# Shaping a nanobody against a DUF3343 domain protein

The starting design was a 123-residue nanobody, modelled with its three binding loops (CDR1, CDR2 and CDR3) lying across a helix and the neighbouring strands of a DUF3343 domain-containing protein from a Nitrospinota bacterium. All structures and effects on binding described here were computed, not measured.

Target sequence: MSLCIAVFETTHETLRAEDFFRARDVKFRPVLKPRKIGSACRMALQFDCGEMEKALAAVGDGALSLMAFYRKDEDEWVKTYAR

Starting nanobody: QVQLVESGGGLAKPGGSLRLSCVATGTIRRMIIMGWYRQAPGKDRELVAEIAIGGSTNYADSVKGRFTISRDDAKNAVYLQMSDLKSEDTAVYYCNINARLARSPSYDAYDYWGQGTRVTVSS

The predicted pose of the binder on its target:
Amino acid sequence: MSLCIAVFETTHETLRAEDFFRARDVKFRPVLKPRKIGSACRMALQFDCGEMEKALAAVGDGALSLMAFYRKDEDEWVKTYAR
Amino acid sequence: QVQLVESGGGLAKPGGSLRLSCVATGTIRRMIIMGWYRQAPGKDRELVAEIAIGGSTNYADSVKGRFTISRDDAKNAVYLQMSDLKSEDTAVYYCNINARLARSPSYDAYDYWGQGTRVTVSS
Repeated sequence: MSLCIAVFETTHETLRAEDFFRARDVKFRPVLKPRKIGSACRMALQFDCGEMEKALAAVGDGALSLMAFYRKDEDEWVKTYAR
Repeated sequence: QVQLVESGGGLAKPGGSLRLSCVATGTIRRMIIMGWYRQAPGKDRELVAEIAIGGSTNYADSVKGRFTISRDDAKNAVYLQMSDLKSEDTAVYYCNINARLARSPSYDAYDYWGQGTRVTVSS
């Protein structure tokens, strides 16, 4: 089990993304964005990295302003996809 | 509009405890992030603790293990349980709530701030 987060440009987009994640049956939890990840948004959507393809599809469905996906690697966050 | 009512501040001795409460009034659809900030005389305002709608929390290093943030969405409330108080905790504490308003079709969320409650820790 690997921990991933989706980081969007704004809180507005993060909240909109929840609806699209649900539509694609991506299990997620809204979380505080890690401080080390630069962004105006205070929020991110946490999900299992095994659901990455469904999460990307959800981003596409809503044309969401995704900044990046990150995977937790020990004590660091590693960018695994960016637009 | 939304108003925040803070309570629970006051005078404490070192090693003591206080519980801060903040209740939002108004028509709120969803509280997204809630938190506590503090400002000591001559210093910048700093984050103390915050909690997201999913339950994820973040604490300032100086309060980890001593303070606990919690939320009660049914009451539109956020709490800060402060234990093992130190003189360095003396400050005005401000409640912050980021929320979507009822009847708004927008996904926008707005920040609301309390007026502050004073906490004084002295021997």

Residues are numbered sequentially along each chain, without an antibody numbering scheme.

On the target's helix, binder Tyr107 lay against His12, Leu15 and Arg16 and hydrogen-bonded to Asp19. Binder Ile32 and Arg100 also met target Leu15, while binder Arg30 formed a salt bridge with target Glu18. CDR2 followed the target strand from Arg29 to Leu32. Binder Ile33 rested against target Leu32 and Arg42, and that arginine made salt bridges with binder Glu50 and Asp111.

Each new design was made by mutating the best nanobody so far, called the parent.

## Target Arg42 and the strand beside CDR2

Design 1, Thr57Glu/Asp111Pro, underperformed the starting design in silico. Position 57 in CDR2 only grazed target Leu32 with either side chain. In CDR3, however, proline gave up the salt bridge from Asp111 to target Arg42 and made no lasting contact in return, which makes it the likelier cause.

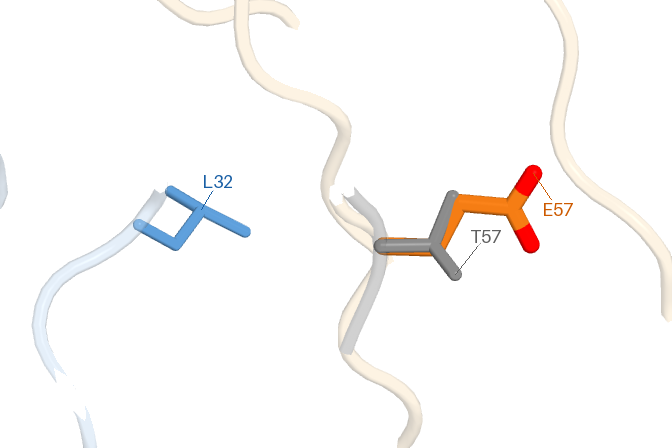
Thr57Glu beside target Leu32, with the old side chain in gray, the new one in orange and the target in blue. Dashes in these pictures mark polar contacts in a single prediction; the text follows the consensus of the predictions, so the two can differ.

Design 2 carried Ile32Met/Ser56Asp/Pro105Gly and was predicted to boost binding. In CDR1, Met32 kept the contacts with target Leu15 and Met43, and its neighbour Ile33 now reached Met43 too. In CDR2, Asp56 preserved serine's hydrogen bond to the backbone of target Leu32 and packed against that residue as well as Val31. Position 105 in CDR3 stayed clear of the target. A closer fit to this hydrophobic surface may explain the gain, though no mutation was tested alone. This design became the parent.

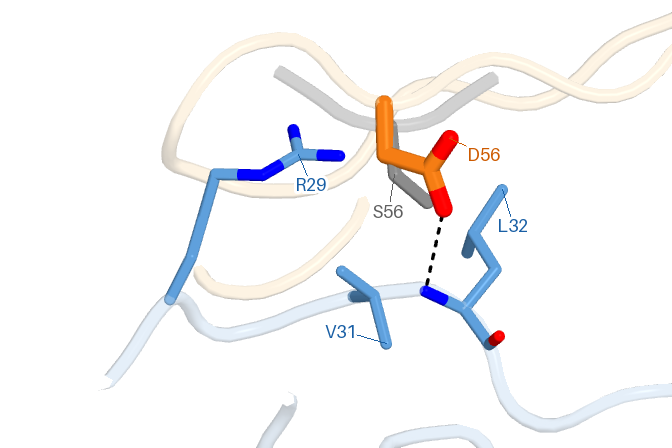
Ser56Asp with target Arg29, Val31 and Leu32.

With Ile33Leu/Asn98Asp/Tyr107Asn/Asp108Thr, design 3 suffered a large predicted loss. The nanobody could not be placed reliably, so only the old contacts offered clues. In CDR3, Asn98 and Asp108 had been peripheral, whereas Tyr107 had covered the target helix with a ring that asparagine lacks. Reshaping binder Ile33, which had fitted against target Leu32, Arg42 and Met43, may have added to the cost.

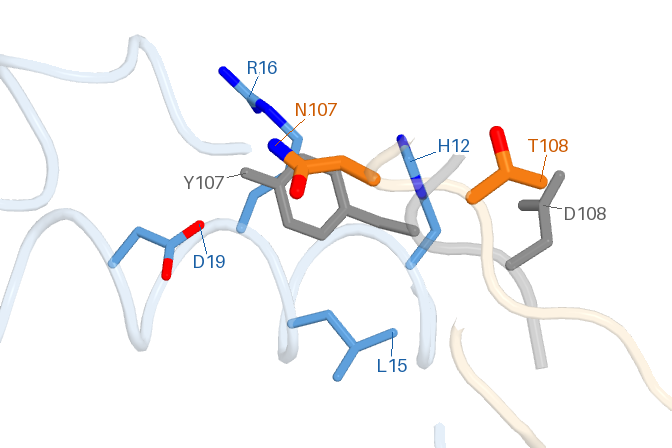
Tyr107Asn/Asp108Thr facing target His12, Leu15, Arg16 and Asp19.

Ile33Met/Ala52Val/Asn96Glu, design 4, was predicted to diminish binding. Val52 in CDR2 added contacts with target Val31 and Met43, but binder Met33 lost touch with Met43. In CDR3, Glu96 turned a hydrogen bond with target Arg42 into a salt bridge, while the bridge from binder Asp111 disappeared. The new contacts seem to have displaced existing ones, a common risk when several side chains share a partner.

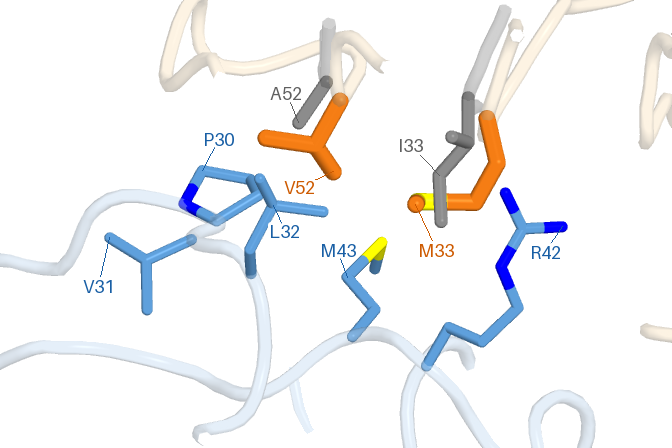
Ile33Met/Ala52Val among target Pro30, Val31, Leu32, Arg42 and Met43.

Design 5, Asp56Met/Ala109Tyr, underperformed the parent by a wide margin in silico, and its binding mode was uncertain. Binder Asp56 had hydrogen-bonded to the backbone of target Leu32, a task for which methionine is poorly suited. Ala109 in CDR3 had just brushed target Thr11 and Leu15, where a tyrosine may have lacked room. Either mutation could have been responsible.

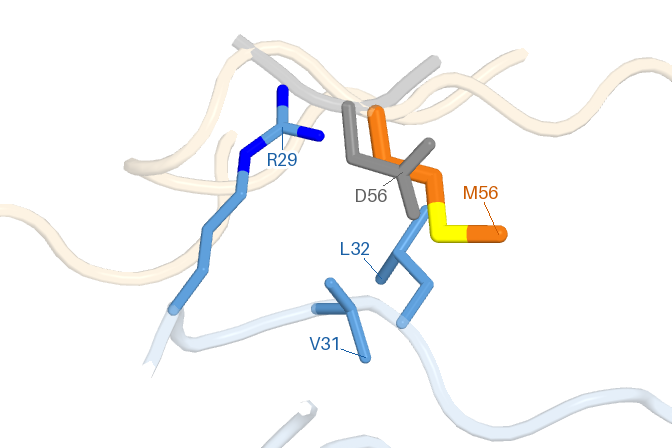
Asp56Met alongside target Arg29, Val31 and Leu32.

## The target helix and the hydrophobic surface under CDR1

In design 6, Ile33Val/Ala109Arg brought a predicted loss. Binder Val33 kept the same partners as isoleucine, and Arg109 found no stable one. New contacts formed with target Thr11 and Arg42, but binder Tyr107 came away from target Leu15 and Arg16, and binder Arg100 also left Leu15. This suggests that CDR3 sat less well on the helix, perhaps because of the long arginine at 109.

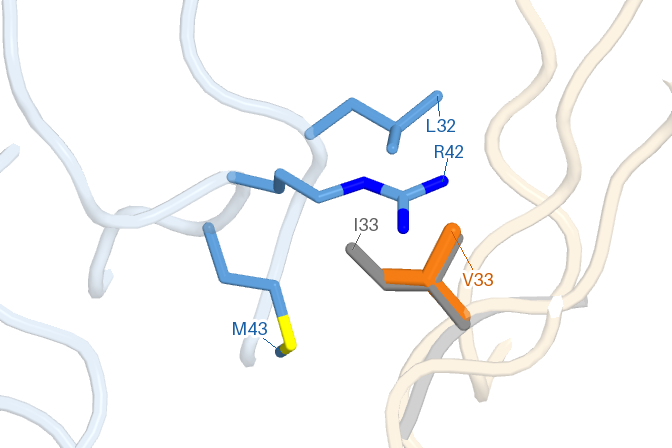
Ile33Val with target Leu32, Arg42 and Met43.

Design 7 combined Arg30Lys/Ile33Val/Gly54Leu/Tyr107Phe and underperformed in silico. Lys30 in CDR1 kept the positive charge but lost the salt bridge to target Glu18. Binder Phe107 kept the ring contacts but had no hydroxyl to hydrogen-bond with target Asp19, and binder Met32 left target Leu15. Additions elsewhere, including binder Leu54 against target Arg29 and Pro30 and a salt bridge from binder Glu50 to target Arg35, apparently did not compensate. Even conservative mutations can remove a specific polar interaction.

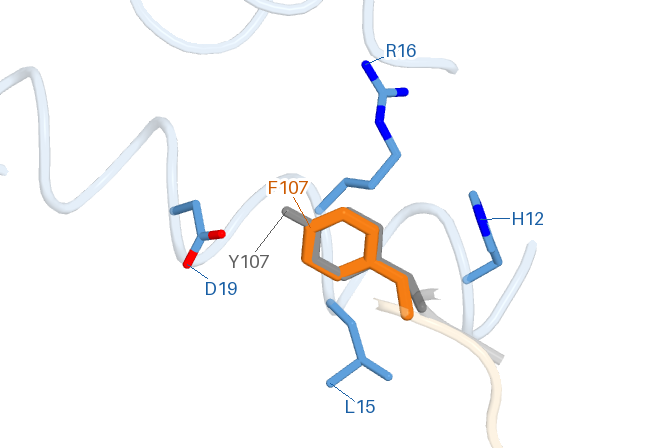
Tyr107Phe against target His12, Leu15, Arg16 and Asp19.

Met32Ile/Asp56Ser/Arg100Ile/Ser104Asn, design 8, was predicted to diminish binding sharply. The nanobody shifted on the target, and its Ile53 made a backbone hydrogen bond with target Leu32. Binder Ser56 disengaged, binder Ile33 lost target Arg42 and Met43, and binder positions 32 and 100 both left target Leu15. Because Ile32 and Ser56 had supported the original pose in the starting design, the CDR3 mutations at 100 and 104 may have contributed to the shift, although position 104 made no lasting contact.

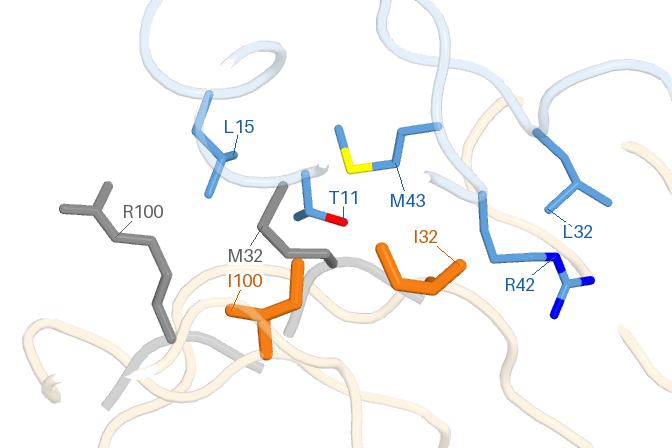
Met32Ile/Arg100Ile with target Thr11, Leu15, Leu32, Arg42 and Met43.

Design 9, Ile33Glu/Glu50Asp/Asp56Lys, gave a large predicted loss and no dependable model of the complex. Binder Glu33 put a charge where isoleucine had met target Leu32 and Met43. In CDR2, the shorter Asp50 may not have reached target Arg42, and lysine replaced the aspartate that had bonded to the target backbone. All were plausible liabilities, and their effects could not be separated.

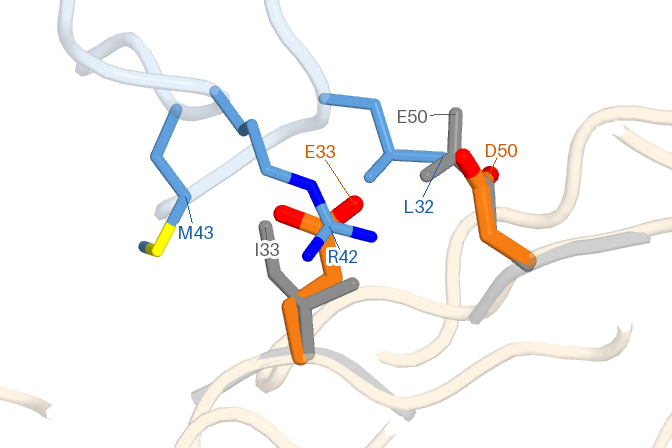
Ile33Glu/Glu50Asp, laid onto the parent's pose, near target Leu32, Arg42 and Met43.

## CDR3 and the rim of the interface

Ala52Gly/Asp108Ser left design 10 about level with the parent in silico. Without its methyl group, binder position 52 only skimmed target Leu32, and position 108 in CDR3 exchanged a faint contact with target His12 for one with Leu15. Neither original side chain appeared essential here, and design 2 remained the parent.

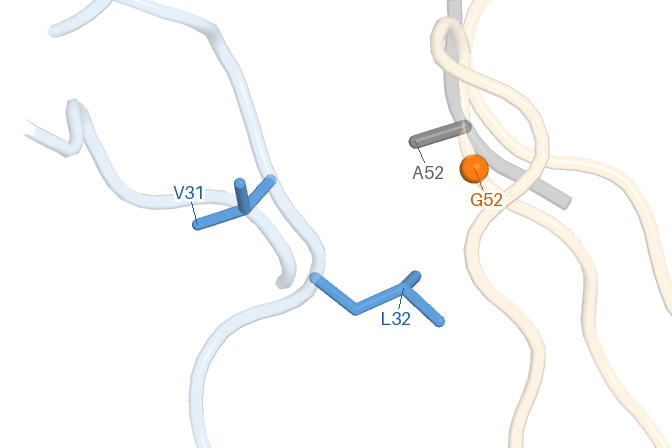
Ala52Gly next to target Val31 and Leu32.

Design 11 introduced Asn58His/Asn96Gly/Tyr107Gly/Asp111Leu and greatly underperformed in silico, with no trustworthy placement on the target. Asn58 in CDR2 had been marginal, but the other mutations stripped CDR3 of its ring on the target helix and of its hydrogen bond and salt bridge to target Arg42. Losing both footholds probably left the loop little to hold.

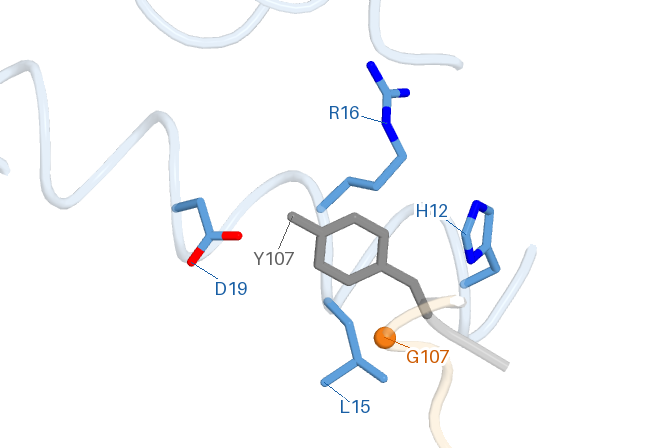
Tyr107Gly opposite target His12, Leu15, Arg16 and Asp19.

Design 12, Asn98Leu/Ser106Pro, outperformed the parent in silico. The contacts did little to explain why. Both mutations lay in CDR3, where position 98 still only grazed target Thr11 and Arg42 and position 106 stayed out of contact. Elsewhere, binder Ala52 regained target Val31. Proline restricts the backbone and might have steadied the adjacent Tyr107, but that is conjecture. Both mutations were carried forward in the new parent.

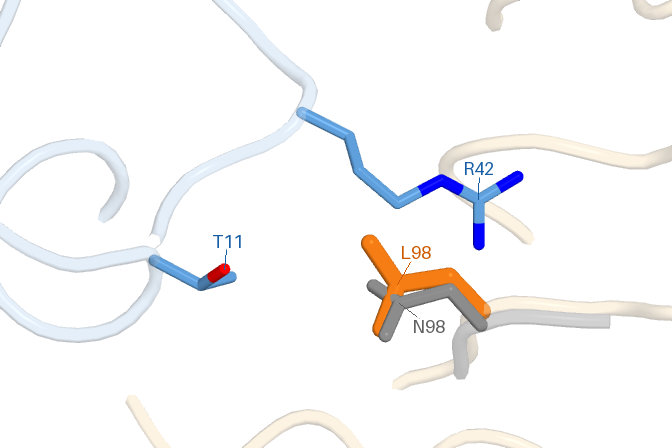
Asn98Leu near target Thr11 and Arg42.

## The CDR2 turn and the contacts around it

For design 13, Met32Ile/Ile53Ser/Asp56Ser/Arg100Thr, predicted binding was essentially unchanged, and the parent was kept. The smaller binder residues Ser53 and Thr100 only brushed target Pro30 and Leu15, respectively, while binder Gly54 gained a backbone hydrogen bond with Pro30. Binder Ile32 retained methionine's partners, and Ser56 kept the bond to the backbone of target Leu32. The two reversions shared with design 8 were therefore tolerable in this setting.

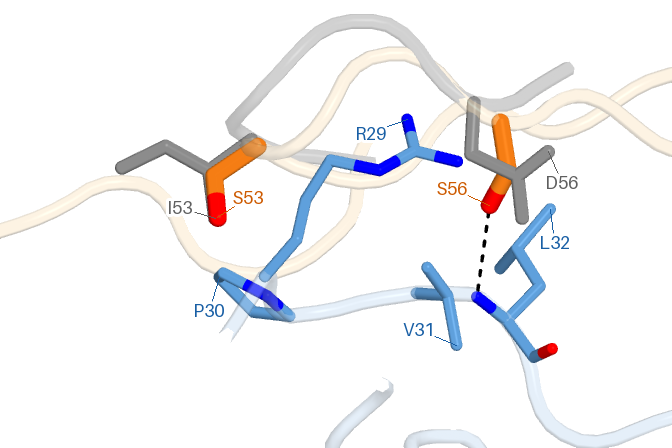
Ile53Ser/Asp56Ser along target Arg29, Pro30, Val31 and Leu32.

Arg30Tyr/Ile33Asp/Ile53Tyr/Tyr107Lys, design 14, produced a steep predicted loss, and the pose was left unresolved. The mutations removed the binder's charged partner for target Glu18 and put an acid at the largely hydrophobic site of binder Ile33. They also replaced the ring at 107 with a lysine, which target Arg16 might repel. The effect of Tyr53 in CDR2 could not be read amid these changes.

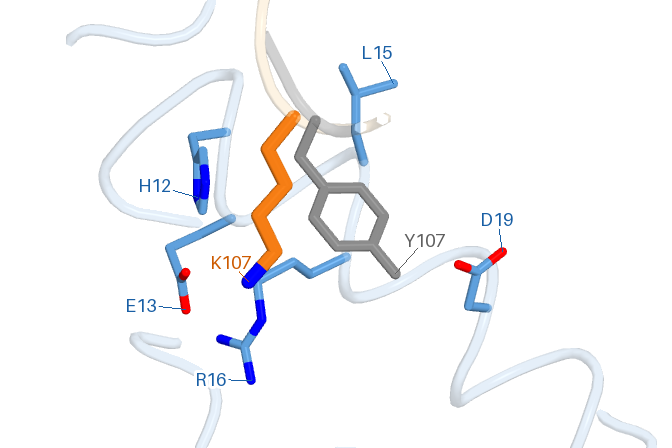
Tyr107Lys, laid onto the parent's pose, with target His12, Glu13, Leu15, Arg16 and Asp19.

Design 15 carried Ala52Gly/Gly54Arg/Tyr107Phe and was predicted to diminish binding greatly. Arg54 in CDR2 lay against target Arg29, bringing like charges together. Binder Phe107 again lacked the hydrogen bond to target Asp19, and binder Gly52 gave up most of its contact with the strand. CDR1 also loosened, losing its salt bridge to target Glu18 and its contact with Leu15. Since Ala52Gly had been tolerated in design 10, the other mutations, or the combination, seem more likely to blame.

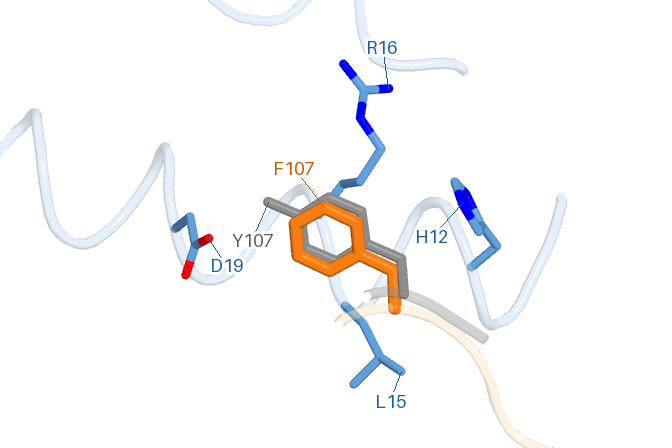
Tyr107Phe beside target His12, Leu15, Arg16 and Asp19.

With Gly54Arg/Asn58Asp/Ala109Pro, design 16 underperformed in silico. Yet every mutated position gained contacts: Arg54 with target Arg29 and Pro30, Asp58 through a salt bridge with target Arg35, and Pro109 with target Thr11 and Leu15. The contacts did not account for the result, so a fuller-looking interface was no guarantee of better predicted binding.

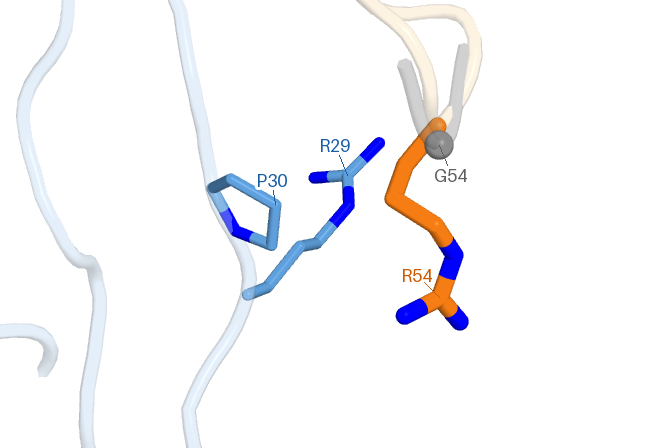
Gly54Arg with target Arg29 and Pro30.

Design 17, Ile53Ser/Gly54Tyr/Arg100Thr/Arg103Asp, yielded a predicted gain and became the parent. Binder Tyr54 settled against target Arg29 and Pro30, where an aromatic ring can offer a broad surface without adding positive charge. Binder Ser53 and Thr100 made only light contact, and position 103 in CDR3 had no stable partner before or after. Binder Leu98 now reached target Met43, and binder Ala109 met target Thr11. Ile53Ser and Arg100Thr had appeared in the neutral design 13, which points toward Tyr54, although a contribution from Arg103Asp cannot be excluded.

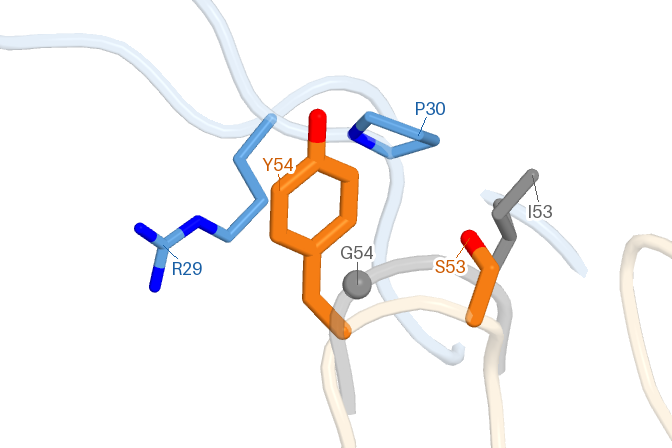
Ile53Ser/Gly54Tyr beside target Arg29 and Pro30.

In design 18, Ile33Gln/Ala52Phe/Tyr54Ile led to a large predicted loss, with no reliable binding mode. Binder Ile33 and Ala52 had both rested on target Leu32, so a polar glutamine and a bulky phenylalanine may have spoiled the fit there. Isoleucine at 54 also removed the ring that had covered target Arg29 and Pro30.

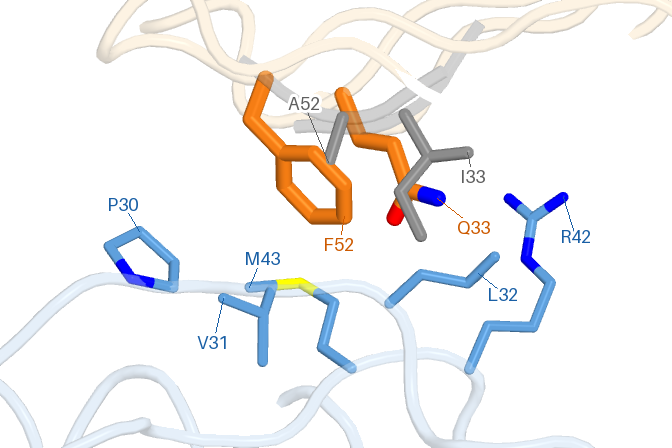
Ile33Gln/Ala52Phe among target Pro30, Val31, Leu32, Arg42 and Met43.

## The whole interface

Design 17 was the best overall. It far outperformed the starting nanobody in silico, and its interface was predicted with confidence. It carried Ile32Met/Ser56Asp/Pro105Gly from design 2, Asn98Leu/Ser106Pro from design 12, and its own Ile53Ser/Gly54Tyr/Arg100Thr/Arg103Asp.

Its sequence: QVQLVESGGGLAKPGGSLRLSCVATGTIRRMMIMGWYRQAPGKDRELVAEIASYGDTNYADSVKGRFTISRDDAKNAVYLQMSDLKSEDTAVYYCNILATLADSGPYDAYDYWGQGTRVTVSS

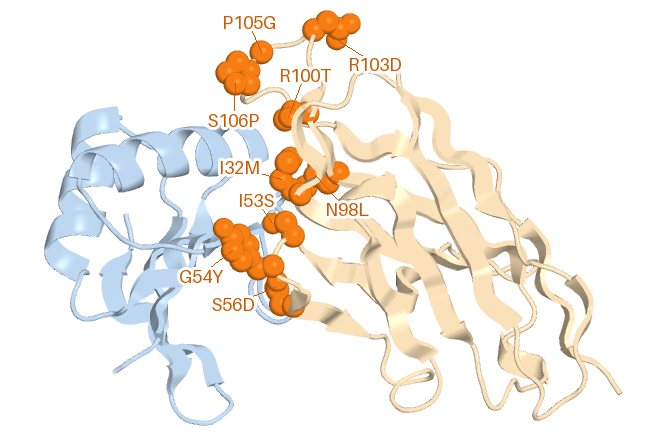
The whole final complex, with the target in pale blue, the binder in pale orange and side chains that differ from the start as orange spheres.

The predictions favored keeping the binder's original anchors. Tyr107 supplied a ring for the target helix and a hydroxyl for target Asp19, while binder Ile33 supplied a branched hydrophobic side chain for target Leu32, Arg42 and Met43. Every design that changed either underperformed, though always alongside other mutations. Polar partners were favored too: binder Arg30 for target Glu18, and binder Glu50, Asn96 and Asp111 for target Arg42.

Along the target strand, the predictions favored tyrosine at binder position 54, a small residue at 52, and a short hydrogen-bonding side chain, aspartate or serine, at 56. Methionine or isoleucine at binder position 32 suited target Leu15 and Met43, and Leu98 with Pro106 was favored as a pair in CDR3.

Judging from these combined mutations, the binder features to avoid were polar or charged residues at 33, arginine at 54 beside target Arg29, long side chains at 56, anything larger than alanine at 52 or 109, and new contacts gained at the expense of those on the target helix or Arg42.